A phenylalanine on a loop of the target, a bacterial FAD-dependent oxidoreductase, is the landmark of this site: the starting nanobody meets it with its framework, CDR2 and CDR3. Every structure and outcome here is a computed prediction, untested by experiment.

Target: MAQPVRFKVIVKAINYHDKDVASYQLYSEKRLPHFSPGQFIHLTIDEFDPSSFWPESRAFSVANAVLDRHTLNLTIGRQGDYTARILDELQIGDSIWAKGPYGEFCVDKMADCDRIVMIAGGTGVTPFCSFMDSAISLKLIPADEVILYYGARTSDLLIYHQLAERCSRAVSGFSAKYYVEHPLAGDNMVDINHGRLSIEAINADLGGCMNTVFYISGPKSMIQGFSQELVESYRVDSSRVILDAWE

Starting nanobody: QVQLVESGGGLVQAGGSLRLSCAASESTFSNYDVGWFRQAPGPEREFVATIDSFTGDTYYRNSVKGRFTISRDNAKNTVYLQMNNMKPEDTAVYYCAAENPARRSSRSNFTYWGQGTQVTVSS

Predicted complex (target, then binder):
Amino acid sequence: MAQPVRFKVIVKAINYHDKDVASYQLYSEKRLPHFSPGQFIHLTIDEFDPSSFWPESRAFSVANAVLDRHTLNLTIGRQGDYTARILDELQIGDSIWAKGPYGEFCVDKMADCDRIVMIAGGTGVTPFCSFMDSAISLKLIPADEVILYYGARTSDLLIYHQLAERCSRAVSGFSAKYYVEHPLAGDNMVDINHGRLSIEAINADLGGCMNTVFYISGPKSMIQGFSQELVESYRVDSSRVILDAWE
Amino acid sequence: QVQLVESGGGLVQAGGSLRLSCAASESTFSNYDVGWFRQAPGPEREFVATIDSFTGDTYYRNSVKGRFTISRDNAKNTVYLQMNNMKPEDTAVYYCAAENPARRSSRSNFTYWGQGTQVTVSS
């Protein structure tokens, strides 16, 4: 794992998905350390003197494989005052600071298994986006089968649907299933399941949970509830349930 | 939860030296960014020195550069502040503070604080 460094980034592009969620393309003029898929950075929009201590910041998963060693993509949801400031204030051309890489929630570091299941709620999909971007480039996955179960409140918030579809087409053994809680009128997405993402639905789709490693990222309550259900109700060994957990 | 205990404070003559220690309860203290802050009567708490996790990079308030040195001993779960050529304006309660940036929930520079230790520099 590369050691964390402080680095300056320039906002090169912003894509607003709705008033509460935006994606940011950040560019570092200096070559970045290696990022493993699933790692995160700390981002600050506050004034920062790099010769001083690190200021207030928030953690965001890197949503791309960082193959060029210069570009970091983030997807940021409004969750409090600081992320609201990011969404409201950050503009293309702004120069801000980040530090990283951090985190050990990395799919490509597991021991061999027959099947990997990635369970994503909302912006919790971003560590898996880094994995999918890497898999497309390398044409490789770390198991015979990798399945993404990707849930969002509305179809507009399946921000990474196109990336998952590209990965399914480009990478043998990869597939994705989508769940939308509140479908919008006129939705034309194929193969969207209506309803909340659930372990019951996932287990039914899988035909059982044997020889499977689960990666879970999303809201804290989903992570806690799904992991408990897999272990206690479906008898999955706890060592095979990997969480993008907050401590 | 990390618990931080400062020691080594006391009275010193101007021009003298003092070494503060910050001992931690957690064996993974090496994963923490650690800093020293100080608070004199009246002024707000001010940054003194920090040492980053993993890299060991150090940062100092301008008024203490060249006089103070922050260091860590990971085997002892302890961070030190060596204060040389002390001045009356260094008189303050000194606090050790820590944060683990490898945790996703980290939101600020420092979450955990010690109780403080008094340093008094006589003229």
């Amino acid at each position: 794992m590369a050691q964390p460094v402080r680095f300056k980034v320039i906002v090169k592009a912003i894509n607003y998905h709705d008033k509460d969620v935006a994606s940011y393309q950040l560019y570092s003029e200096k070559r970045l350390p290696h990022f493993s898929p699933g790692q995160f950075i700390h981002l600050t929009i506050d004034e920062f003197d790099p010769s001083s201590f690190w200021p207030e910041s928030r953690a965001f998963s890197v949503a791309n494989a960082v193959l060029d060693r210069h570009t970091l993509n983030l997807t940021i949801g409004r969750q409090g005052d600081y992320t609201a400031r990011i969404l409201d204030e950050l503009q293309i051309g702004d120069s801000i600071w980040a530090k990283g890489p951090y985190g050990e929630f990395c799919v490509d570091k597991m021991a061999d298994c027959d099947r990997i299941v990635m369970i994503a709620g909302g912006t919790g999909v971003t560590p898996f986006c880094s994995f999918m971007d890497s898999a497309i480039s390398l044409k490789l996955i770390p198991a015979d089968e990798v399945i993404l179960y990707y849930g969002a409140r509305t179809s507009d918030l399946l921000i990474y649907h196109q990336l998952a579809e590209r990965c399914s087409r480009a990478v043998s053994g990869f597939s994705a299933k989508y769940y939308v809680e509140h479908p919008l009128a006129g939705d034309n997405m194929v193969d969207i399941n209506h309803g909340r993402l659930s372990i019951e639905a996932i287990n039914a789709d899988l035909g059982g949970c044997m020889n499977t490693v689960f990666y879970i990222s999303g809201p804290k309550s989903m992570i806690q509830g799904f992991s408990q259900e897999l272990v206690e109700s479906y008898r999955v060994d706890s060592s095979r349930v990997i969480l993008d957990a907050w401590e | 939860q990390v618990q931080l205990v400062e020691s080594g404070g006391g009275l010193v003559q101007a021009g003298g030296s003092l070494r503060l220690s910050c001992a931690a309860s957690e064996s993974t203290f090496s994963n923490y960014d650690v800093g020293w802050f100080r608070q004199a009567p009246g002024p707000e708490r001010e940054f003194v020195a920090t040492i980053d996790s993993f890299t060991g990079d150090t940062y100092y308030r301008n008024s203490v550069k060249g006089r103070f040195t922050i260091s860590r001993d990971n085997a002892k779960n302890t961070v030190y502040l060596q204060m040389n050529n002390m001045k009356p304006e260094d008189t303050a309660v000194y606090y050790c503070a820590a944060e683990n940036p490898a945790r996703r929930s980290s939101r600020s520079n420092f979450t955990y604080w010690g109780q403080g230790t008094q340093v008094t520099v006589s003229s």

Numbering runs sequentially along each chain, without an antibody numbering scheme. Each step changes the template, the best design so far, and is compared with it.

## Step 1: R104→H

Q: True or false: R104→H, in the binder's CDR3, is predicted to favor binding.

A: False; it is predicted to disfavor binding. R104 lies against target F40, D244 and W246, with a hydrogen bond to S61 and a salt bridge to D244. Histidine keeps those three neighbors but loses the S61 bond and makes only a hydrogen bond to D244. Binder S105 also loses its packing against target W246. A shorter, mostly neutral side chain probably cannot match arginine's reach and charge. The template stays.

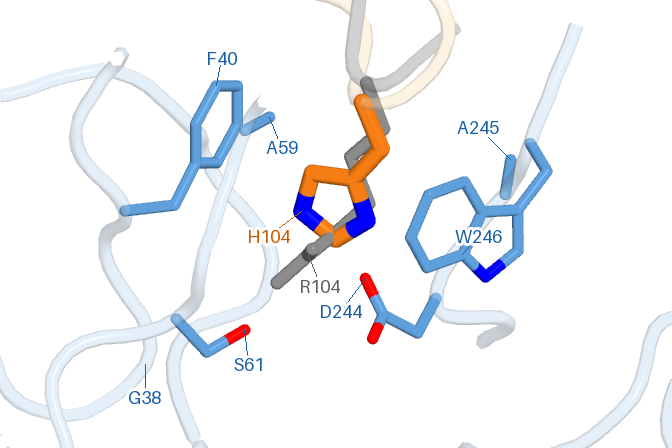
R104→H near target F40, S61, D244 and W246, with the old side chain gray, the new one orange and target residues blue. Throughout, dashed lines are the polar contacts of just the one model drawn; the discussion ignores those that don't recur across predictions.

## Step 2: A102→V and R104→H

Q: If we swap in A102→V with R104→H, is the binder expected to hold on any differently?

A: Yes, its predicted hold is far weaker, and no reliable pose emerges. A102, in CDR3, only grazes target F40 and Y102. Since histidine alone costs less, valine seems to add to the damage, perhaps because its branched side chain lacks room. Neither change is kept.

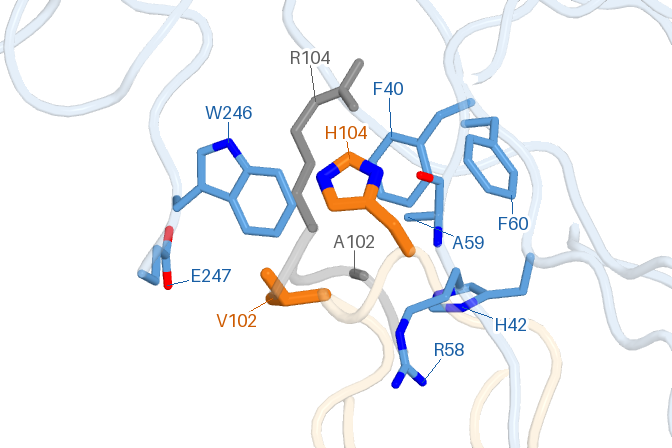
A102→V and R104→H, laid onto the template's pose, near target F40, H42 and W246.

## Step 3: D52→E

Q: I only have budget for variants predicted to improve binding. Does D52→E qualify?

A: It qualifies; predicted binding goes up. This CDR2 residue forms a salt bridge with target R6 both before and after, so the contacts alone do not explain the gain. Glutamate's extra carbon may let the charges meet more comfortably. E52 joins the template.

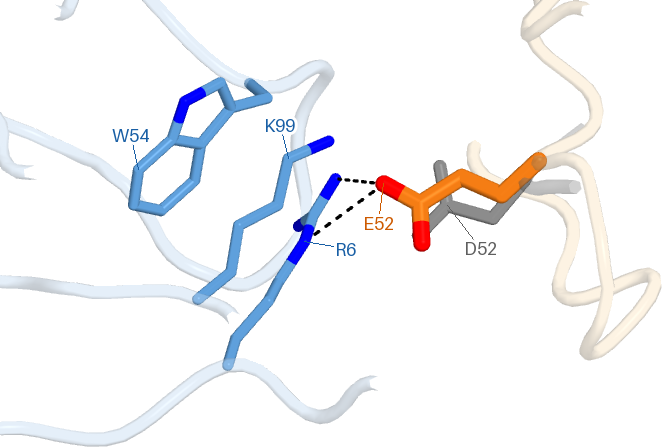
D52→E near target R6, W54 and K99.

## Step 4: R103→T and F110→L

Q: True or false: R103→T with F110→L is predicted to favor binding.

A: False; predicted binding falls sharply, leaving no trustworthy pose. In the template's CDR3, R103 forms a salt bridge with target E247, and F110 rests against target F53. Threonine removes the charge and leucine the aromatic ring. Either loss could be responsible, and both changes are dropped.

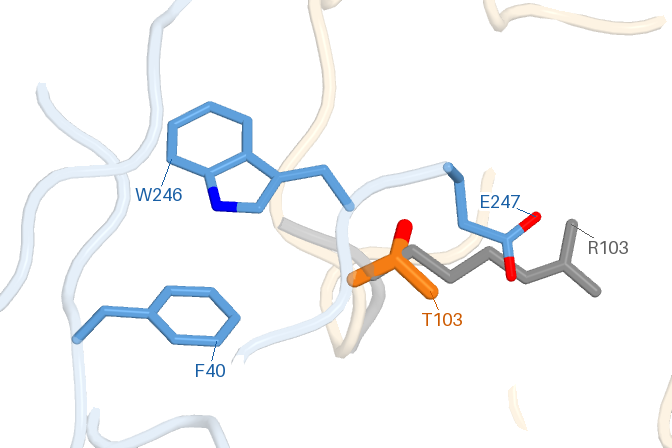
R103→T near target F40, W246 and E247.

## Step 5: R104→S

Q: Does swapping in R104→S alter the binder's modelled grip?

A: Yes, the modelled grip is much weaker. Serine gives up arginine's contacts with target F40, S61, D244 and W246, leaving a backbone hydrogen bond to H42. Binder S105 loses its hydrogen bonds to target W246, and framework F37 leaves target F53. New contacts, including backbone bonds to target A59 and E247, do not compensate. Serine fares worse than histidine, which suggests that bulk matters here as well as charge. R104 stays.

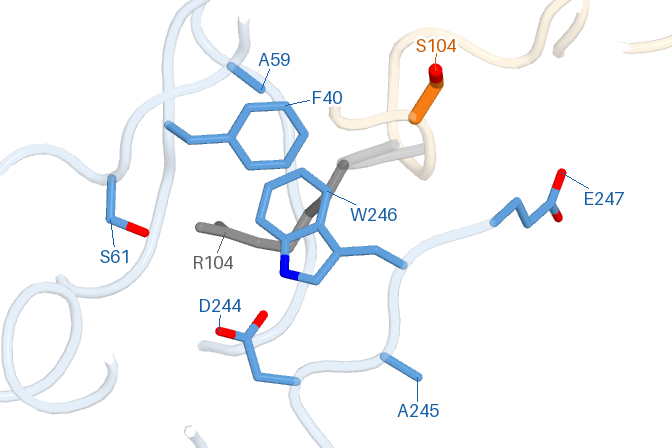
R104→S near target F40, S61, D244 and W246.

## Step 6: S105→I and S106→L

Q: My budget covers only predicted improvements. Does S105→I with S106→L qualify?

A: It doesn't; predicted binding goes down. In CDR3, S105 sits against target W246 and hydrogen-bonds to its backbone, while S106 just brushes H42 and S57. The pose shifts in the variant: I105 meets target R58, and L106 leans on H42 and makes a backbone bond with S57. Binder R104 gains a backbone bond to target A59 but loses F40 and S61. The larger hydrophobic pair probably displaces the loop, though their separate effects are unknown. Both serines remain.

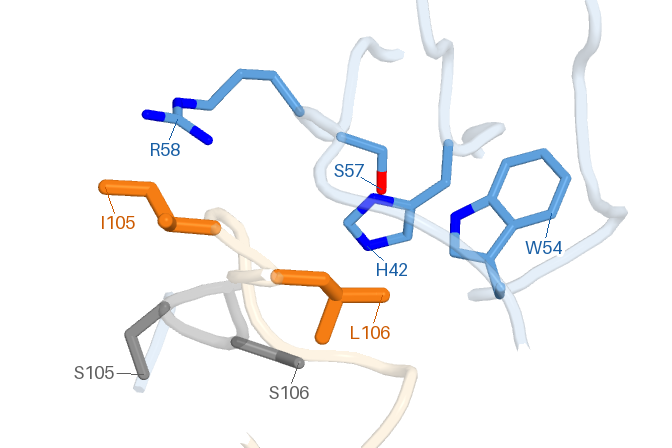
S105→I and S106→L near target H42, W54, S57 and R58, with the old binder laid onto the new pose.

## Step 7: T50→L

Q: True or false: T50→L is expected to favor binding.

A: False; it is expected to disfavor binding strongly, and the complex cannot be placed with confidence. T50, in CDR2, touches target F53. Leucine might seem a natural partner for an aromatic ring, but binder F37, F47 and F110 already surround that ring, so a larger side chain may crowd it. T50 stays.

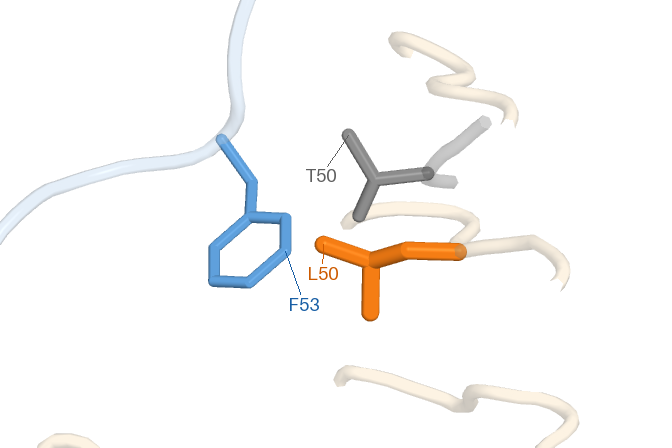
T50→L beside target F53.

## Step 8: F54→K

Q: If we swap in F54→K, does the predicted hold change?

A: Not really; it is predicted to be about the same. Binder F54, in CDR2, contacts target P4 and Y102, while lysine keeps only P4. Its carbon chain may stand in for the ring against the proline, and the Y102 contact appears to add little. The template keeps F54.

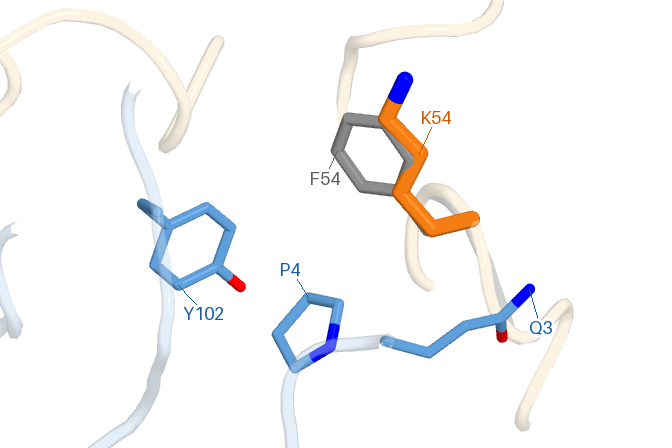
F54→K near target Q3, P4 and Y102.

## Step 9: D33→L

Q: I can only afford variants with better predicted binding. Does D33→L make the cut?

A: It doesn't; predicted binding drops steeply, with no dependable pose. D33, in CDR1, forms a salt bridge with target K99. Leucine is similar in shape but uncharged, so it likely leaves the lysine without a partner. D33 stays.

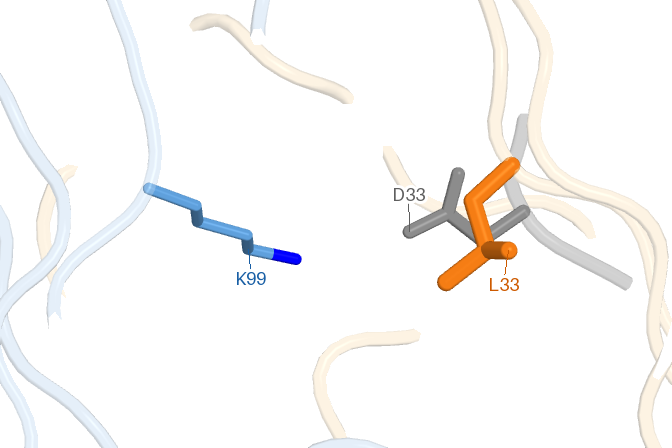
D33→L beside target K99.

## Step 10: R104→G and S108→Q

Q: True or false: R104→G with S108→Q is predicted to favor binding.

A: False; predicted binding is far poorer, and the pose is unresolved. Glycine removes the side chain that reaches target S61 and D244. Glutamine replaces a CDR3 serine that hydrogen-bonds to target H42, W54 and S57. Given step 5, losing arginine could be enough, so glutamine's own effect is unclear. Neither is kept.

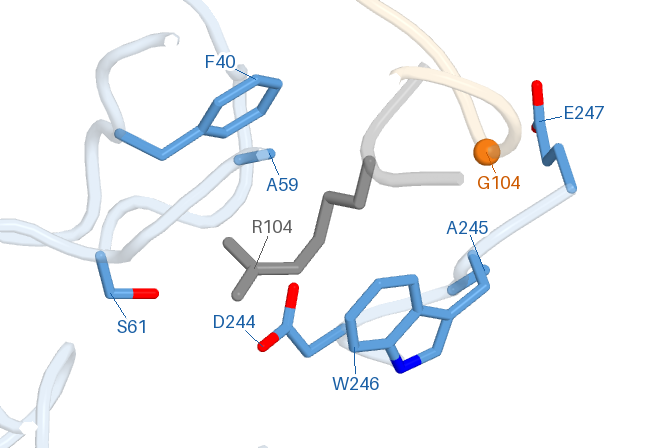
R104→G, laid onto the template's pose, near target F40, S61, D244 and W246.

## Step 11: S108→G

Q: With S108→G swapped in, is the binder expected to hold on differently?

A: Yes, it is expected to hold on far better. Serine's hydrogen bonds to target H42, W54 and S57 disappear, and glycine only skims those residues and P55. Binder S105 gains a hydrogen bond to target E247, while R103 loses packing there and N109 loses its bond to the backbone of target E56. These contacts do not account for so large a gain. Glycine may relieve crowding or allow a more comfortable backbone turn. G108 joins E52 in the template.

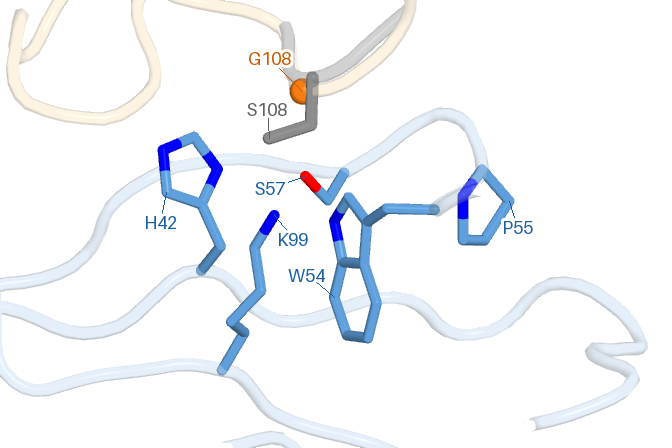
S108→G near target H42, W54, P55 and S57.

## Step 12: P101→L and N109→G

Q: I only have budget for predicted gains. Does P101→L with N109→G qualify?

A: It qualifies; predicted binding rises. At CDR3 position 101, leucine keeps proline's backbone bond to target H42 and its contact with Y102, and adds packing against H42, W54 and K99. G109 trades asparagine's contact with target E56 for backbone bonds with W54 and P55. Binder S105 loses its bond to E247. Fuller packing and a closer backbone fit could both contribute, so the credit belongs to the pair. Both enter the template.

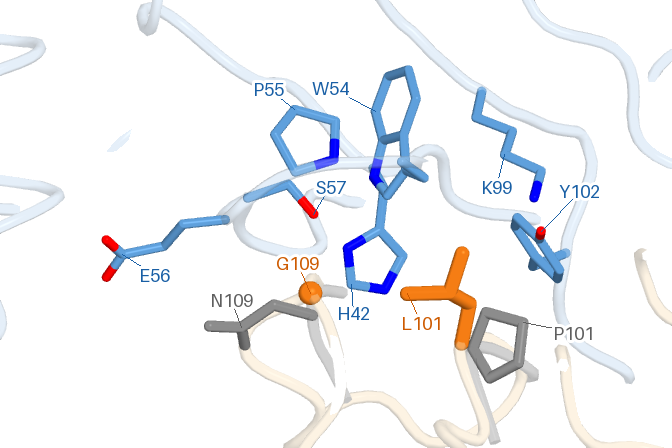
P101→L and N109→G near target H42, W54, P55, K99 and Y102.

## Step 13: L101→P and G108→S

Q: True or false: L101→P with G108→S is predicted to favor binding.

A: False; it is predicted to disfavor binding greatly. Proline retains the backbone bond to target H42 and the Y102 contact, but loses leucine's packing against H42, W54 and K99. S108 only brushes target P55 and E56, without regaining its earlier hydrogen bonds, and binder S105 lets go of target W246. The result fits steps 11 and 12, though it cannot separate the two reversions. The template is unchanged.

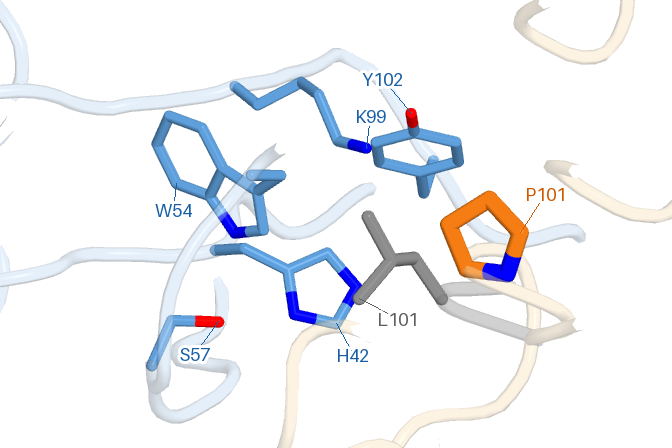
L101→P near target H42, W54, K99 and Y102.

## Step 14: L101→W

Q: If we swap in L101→W, does the modelled hold differ?

A: Yes, the modelled hold is far weaker. Tryptophan touches the same target residues as leucine: H42, W54, K99 and Y102. Elsewhere, binder R103 gains a backbone bond to H42, but S105 loses its packing on target W246 and G109 its bond with P55. The large ring probably overfills the space and disturbs the rest of CDR3. L101 stays.

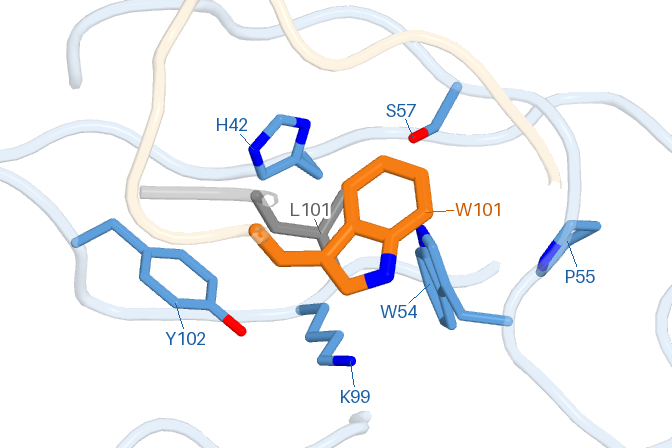
L101→W near target H42, W54, P55, K99 and Y102.

## The resulting design

The best design comes from step 12 and carries D52→E, P101→L, S108→G and N109→G. Its interface is modelled with confidence, and it is predicted to bind far better than the start.

Final nanobody: QVQLVESGGGLVQAGGSLRLSCAASESTFSNYDVGWFRQAPGPEREFVATIESFTGDTYYRNSVKGRFTISRDNAKNTVYLQMNNMKPEDTAVYYCAAENLARRSSRGGFTYWGQGTQVTVSS

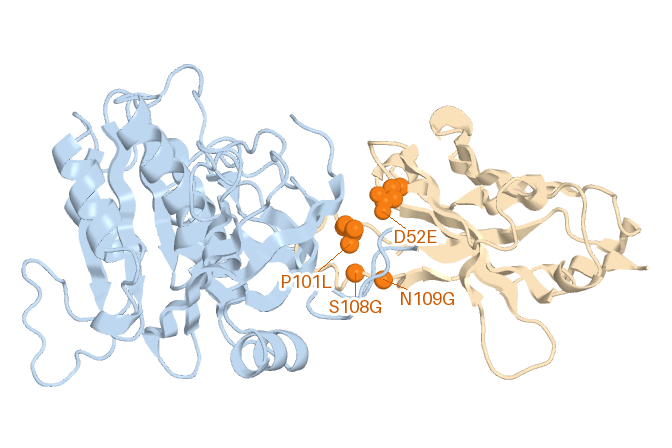
The whole final complex, with the target pale blue, the binder pale orange and side chains that differ from the start as orange spheres.

## What this target wants

The predictions favor matched charges. Binder R104 offers the length and positive charge to lie along target F40 and W246 while bonding to S61 and D244. D33 pairs with target K99, and E52 reaches both R6 and K99 in the final model. R103 pairs with target E247, though it is never tested alone.

They also favor a close fit. Target F53 sits among binder F37, F47, F110 and the small T50. In CDR3, the preferred combination is a medium hydrophobic leucine at 101, serine at 105 against target W246, and glycines at 108 and 109 beside the target's W54 and P55. Binder position 54 appears more tolerant, accepting lysine with little effect.

The predictions argue against shortening R104, removing the charge at 33, or adding bulk with leucine at 50, tryptophan at 101, or a hydrophobic pair at 105 and 106.